# Fitting a minibinder to a UspA domain-containing protein

The binder covers a surface where strands lie between two helices of a UspA domain-containing protein from Eubacteriales. This patch mixes aromatic and aliphatic side chains with polar and charged ones.

Target sequence: MNNIQNILVCVTQQKTCERLIKKGAELKRNNEKSELYVIHVAKEGDNFLNNPFQDDALEYLFDISKEYGASMIVLRSNLIAKTIAEFARTNNVSDIVLGSSPSDYRNNSIIIELKSLLPAIQFHIVNGE

Starting binder, a helical design of 87 residues: MSEKAKKLLALLEKAEEEVKAAKSYREIKRILSEPGELLLEMSDEEVEQVVRADQGLNSIIMLAVILQGNQEKFERVTQVILDVVEQ

The two are predicted to dock like this:
Amino acid sequence: MNNIQNILVCVTQQKTCERLIKKGAELKRNNEKSELYVIHVAKEGDNFLNNPFQDDALEYLFDISKEYGASMIVLRSNLIAKTIAEFARTNNVSDIVLGSSPSDYRNNSIIIELKSLLPAIQFHIVNGE
Amino acid sequence: MSEKAKKLLALLEKAEEEVKAAKSYREIKRILSEPGELLLEMSDEEVEQVVRADQGLNSIIMLAVILQGNQEKFERVTQVILDVVEQ
Repeated sequence: MNNIQNILVCVTQQKTCERLIKKGAELKRNNEKSELYVIHVAKEGDNFLNNPFQDDALEYLFDISKEYGASMIVLRSNLIAKTIAEFARTNNVSDIVLGSSPSDYRNNSIIIELKSLLPAIQFHIVNGE
Repeated sequence: MSEKAKKLLALLEKAEEEVKAAKSYREIKRILSEPGELLLEMSDEEVEQVVRADQGLNSIIMLAVILQGNQEKFERVTQVILDVVEQ
């Protein structure tokens, strides 16, 4: 019951990531001993955070993650949900924050797949603007 | 523990503190360069030794390997970690 472990925030785009990270930080305040991770998984060939200036995008994600006390993890994989699930299992994650938006049919597919792979995880879906 | 495993463990424990103090992502990449290079030279058995010694390092191990750009090694290291965690 109070075995809350770590919190994982899954970000996809630079413009929406702060809102997601804030939600993760809110969850961490309820469990001070938890680690807060911010993960971004890009497919081979894709720009990080959908930003052609990838080094700048990564430094932005670092700055915002550090502001909220999060550890930034950037991975590259064509199997996005599997990679997120493996990170969650290897790092004692109990809560996952993900975004939803009108243009995110692919993100809805990832959420469904993650719930199948991680049936014990508490998912927190944050609607976009 | 093998000599590489002992060296990696020491490097990662130091790197964990340095990453917390880092002021840019470029600095994190620099800090993790040496442990990442060592990880590429290590067998699955040697990686397992480090993982069993301190599972608090799992995320930094994964980050150090992926920063080397070797997807195959990343997958093998991830599988080693999963095998330990799920025993």

All structures and binding changes here are computed, not measured. Each trial is compared with the current lead, which at first is the starting design.

## 1. T78→R

What does T78→R do in binder helix 5, where threonine rests against the target's E86?

Predicted affinity decreases sharply. The variant cannot be placed reliably on the target. Although arginine could pair with glutamate, its length may not suit this spot.

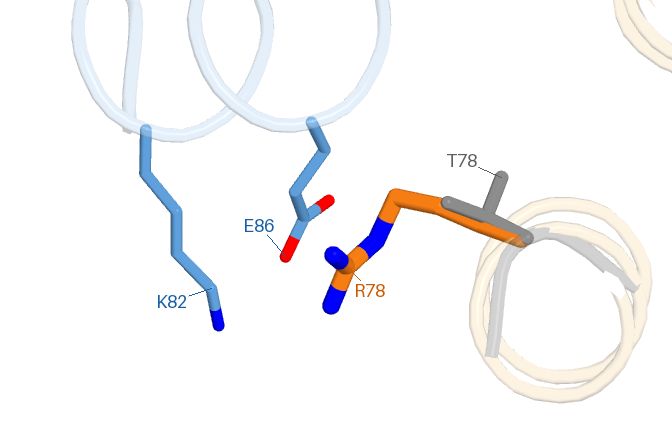
T78→R laid onto the earlier pose, with the old side chain gray, the new one orange and target K82 and E86 blue. Dashes in these pictures mark polar contacts in a single prediction; some don't hold up in repeat predictions, and the text doesn't count them.

## 2. N58→D

N58, in binder helix 4, hydrogen-bonds to the backbone of target T90, so what follows from N58→D?

The variant comes out far behind in the prediction, with no dependable binding arrangement. Aspartate has asparagine's shape but is charged and lacks its hydrogen-bond donor, which the backbone contact probably needs.

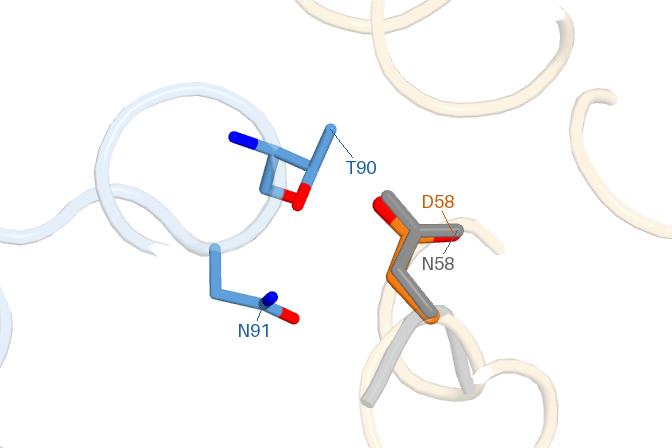
N58→D laid onto the earlier pose, beside target T90 and N91.

## 3. Y25→A

How does Y25→A fare in binder helix 2, where tyrosine lies against target L58, F62 and M72 and makes a backbone hydrogen bond to target E59?

The modelled interface deteriorates greatly, and the binder's placement becomes uncertain. Alanine's methyl group likely cannot cover the hydrophobic patch that the ring spans.

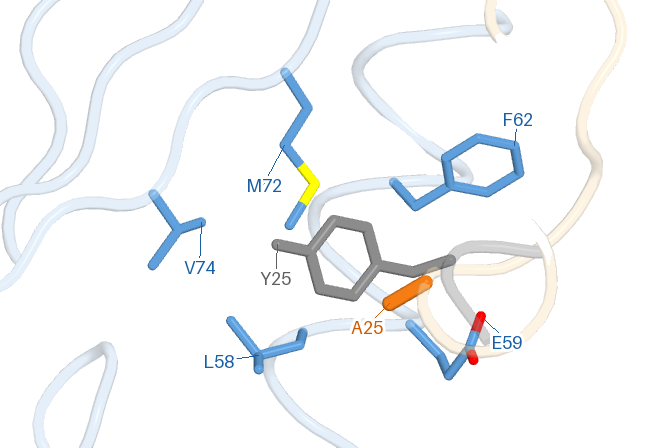
Y25→A laid onto the earlier pose, among target L58, E59, F62, M72 and V74.

## 4. S24→M

What happens with S24→M, at a binder loop residue that only grazes target E59 and F62?

This replacement is expected to reduce affinity substantially. No trustworthy complex emerges, and serine's faint contacts do not explain the loss. The loop may need a small or polar residue leading into helix 2.

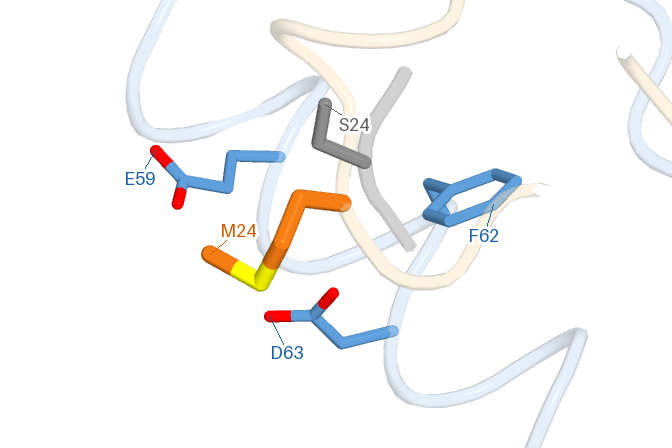
S24→M near target E59, F62 and D63.

## 5. E86→N

The binder's own E86, in helix 5, forms a salt bridge with target R89. What does E86→N do?

Predicted affinity decreases steeply, and the variant has no well-defined position on the target. Shorter and neutral, asparagine presumably gives up the attraction to arginine.

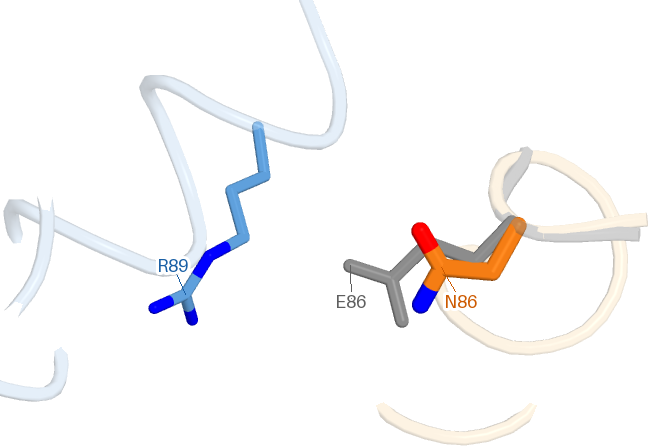
Binder E86→N with target R89.

## 6. E86→L

And what of E86→L, at the same binder glutamate that pairs with target R89?

It falls far behind in the prediction, with its placement unresolved. Neither a neutral polar residue nor a hydrophobic one substitutes for glutamate, suggesting that the negative charge matters.

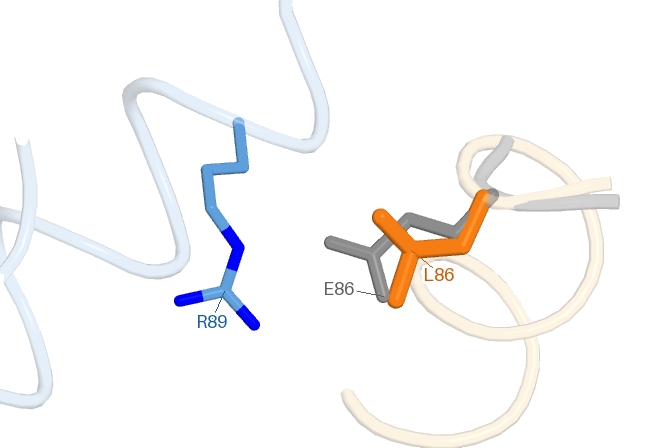
Binder E86→L laid onto the earlier pose, with target R89.

## 7. S59→L

S59, in binder helix 4, touches target Y37 and F87 and has a backbone hydrogen bond to target N91. How does S59→L compare?

The modelled interface deteriorates severely, leaving no reliable fit. Leucine often suits aromatic neighbours, but this space may admit only a small side chain.

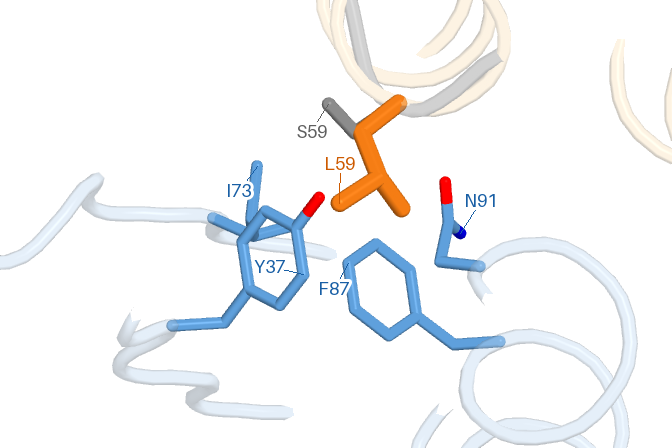
S59→L laid onto the earlier pose, among target Y37, I73, F87 and N91.

## 8. F74→L

What comes of F74→L in binder helix 5, where the ring leans on target L75?

Predicted affinity is about the same, and the current lead stays. The binder shifts, and leucine meets target R76. Binder Y25 gains packing and a hydrogen bond with target D55, while binder K29 forms a salt bridge to that aspartate. Meanwhile Y25 leaves target M72, and binder Y25 and R26 lose their backbone hydrogen bonds to target E59. Gains and losses appear to cancel.

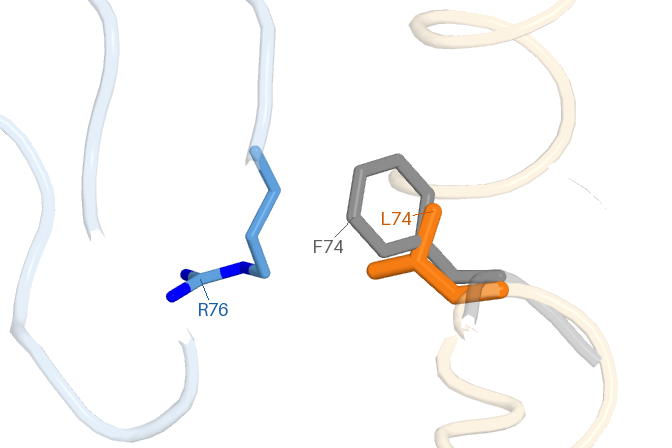
F74→L beside target R76, with the old binder laid onto the new pose.

## 9. N58→L

What if N58→L replaces the binder asparagine that bonds to target T90's backbone?

The variant comes out behind in the prediction, and its binding geometry is uncertain. Like aspartate, leucine has no side-chain donor, supporting the idea that the amide matters. The loss is smaller than with aspartate, perhaps because no charge is introduced.

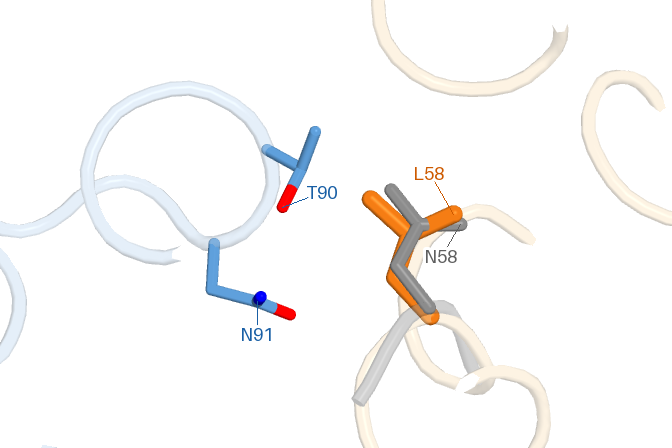
N58→L laid onto the earlier pose, beside target T90 and N91.

## 10. L63→Q

L63, in binder helix 4, sits against I73 on a target strand. What is the effect of L63→Q?

The modelled interface improves greatly, and this variant becomes the current lead. Glutamine keeps the I73 contact and hydrogen-bonds to the backbone of target V74, which binder Y25 now touches too. The likely advantage is that glutamine's carbon stem still packs while its amide satisfies an exposed backbone group.

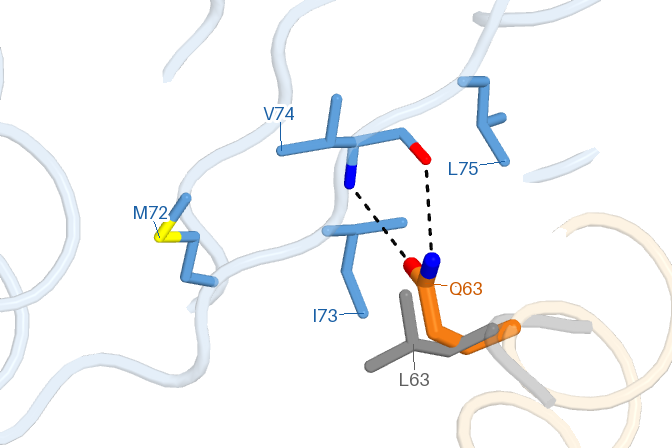
L63→Q with target M72, I73, V74 and L75.

## 11. A22→E

How does A22→E turn out, at a binder loop residue with a backbone hydrogen bond to target K66?

It is expected to reduce affinity greatly and is not kept. The backbone bond persists and no salt bridge appears, so the contacts leave the loss unexplained. A nearby lysine does not guarantee that an acid helps.

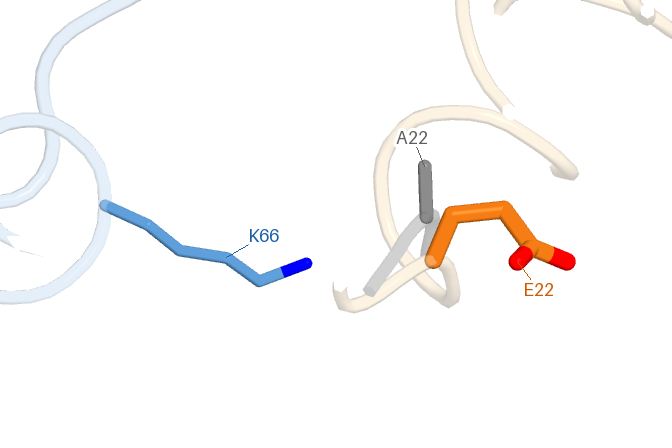
A22→E beside target K66.

## 12. L82→I

L82, in binder helix 5, nestles against target E86, R89 and T90. What does L82→I change?

The two designs come out roughly level in the prediction, so leucine stays. Isoleucine meets the same residues, suggesting that either branching pattern fits.

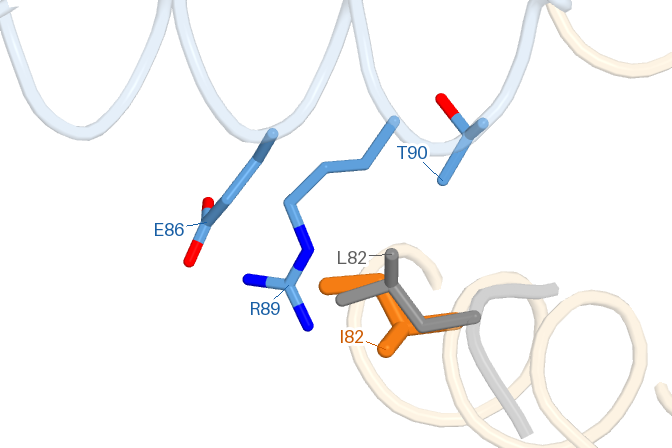
L82→I with target E86, R89 and T90.

## 13. E41→K

What follows from E41→K, a charge reversal in binder helix 2 at a residue with no lasting target contact?

Predicted affinity hardly moves, and the current lead stands. Lysine also stays clear of the target, probably too far away for its charge to matter.

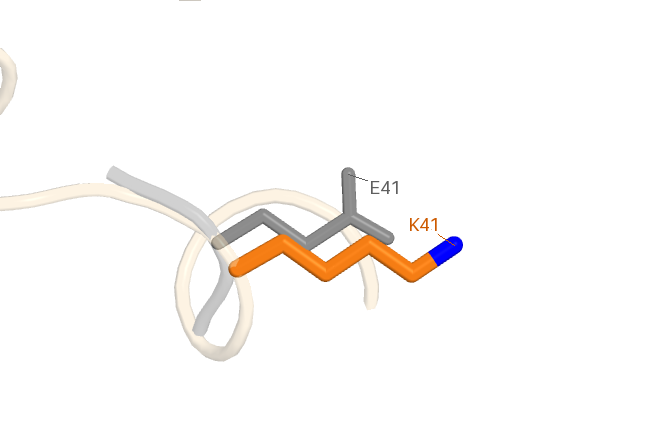
E41→K, with no target residue near enough to draw.

## 14. I66→N

I66, in binder helix 4, contacts L75 on the target strand. How does I66→N fare?

Predicted affinity increases, and the replacement joins L63→Q in the current lead. Asparagine retains the L75 contact and hydrogen-bonds to the backbone of target R76, while binder F74 gains contact with target T83. Again, an amide seems to serve this strand better than a purely hydrophobic side chain.

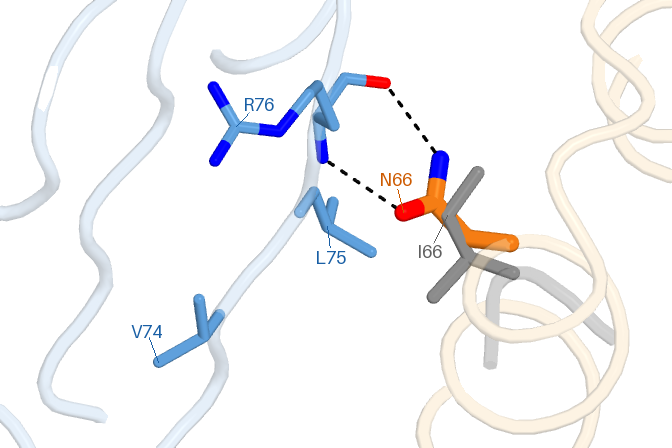
I66→N with target V74, L75 and R76.

## 15. V19→L

What does V19→L do in binder helix 1, where valine has no persistent contact with the target?

The prediction is essentially a tie, and valine is retained. Leucine does not engage the target either. Binder Y25 loses its contact with target F62, apparently at little cost.

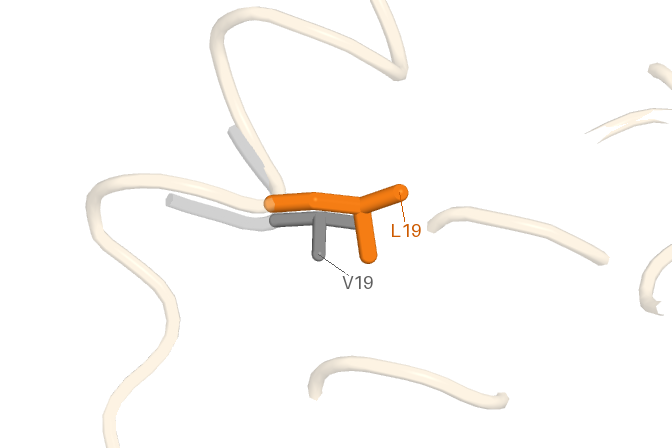
V19→L, with no target residue close enough to show.

## 16. K23→R

K23, in a binder loop, just brushes target F62. What results from K23→R?

The modelled interface is much the same, so the current lead is unchanged. Arginine skims F62 just as lightly and keeps the positive charge, which probably accounts for the tie.

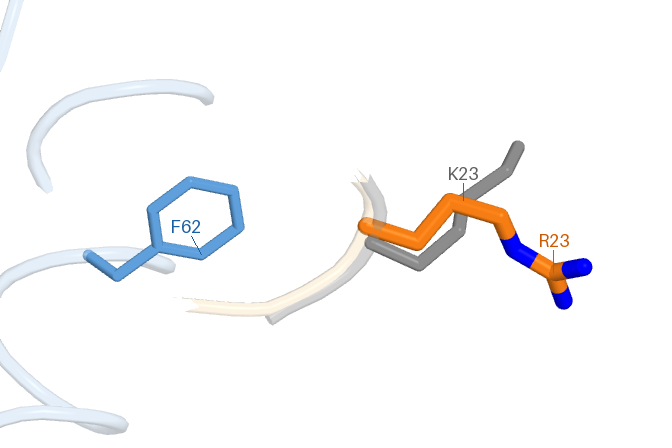
K23→R beside target F62.

## Which design ranks highest?

The design carrying L63→Q and I66→N comes out far ahead of the start in the prediction, with a confidently modelled interface.

Final sequence: MSEKAKKLLALLEKAEEEVKAAKSYREIKRILSEPGELLLEMSDEEVEQVVRADQGLNSIIMQAVNLQGNQEKFERVTQVILDVVEQ

In this complex, binder N66 and Q71 both hydrogen-bond to the backbone of target R76. Binder Q63 still touches target I73, but its bond to V74 is not evident, making that interaction less certain.

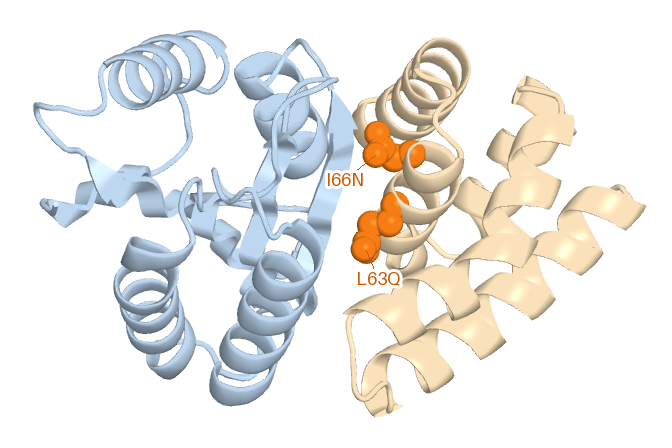
The whole final complex, with the target pale blue, the binder pale orange and the replacements L63→Q and I66→N as orange spheres.

## What does this target want from a binder?

Along the target strand from I73 to R76, the predictions favor amides that can both pack and reach the backbone: glutamine at binder position 63 and asparagine at 66.

On one flank, they favor a large ring such as binder Y25 over target L58, F62 and M72. On the other, they favor binder N58 as a donor to target T90's backbone, a small residue at binder position 59 beside target F87, and an acid at binder position 86 facing target R89. Hydrophobic binder positions 74 and 82 each tolerate the conservative replacement tried.

The predictions argue against bulkier replacements like those tried at binder A22, S24, S59 and T78, even where charges look complementary, and against removing the binder's Y25 ring, N58 amide or E86 charge.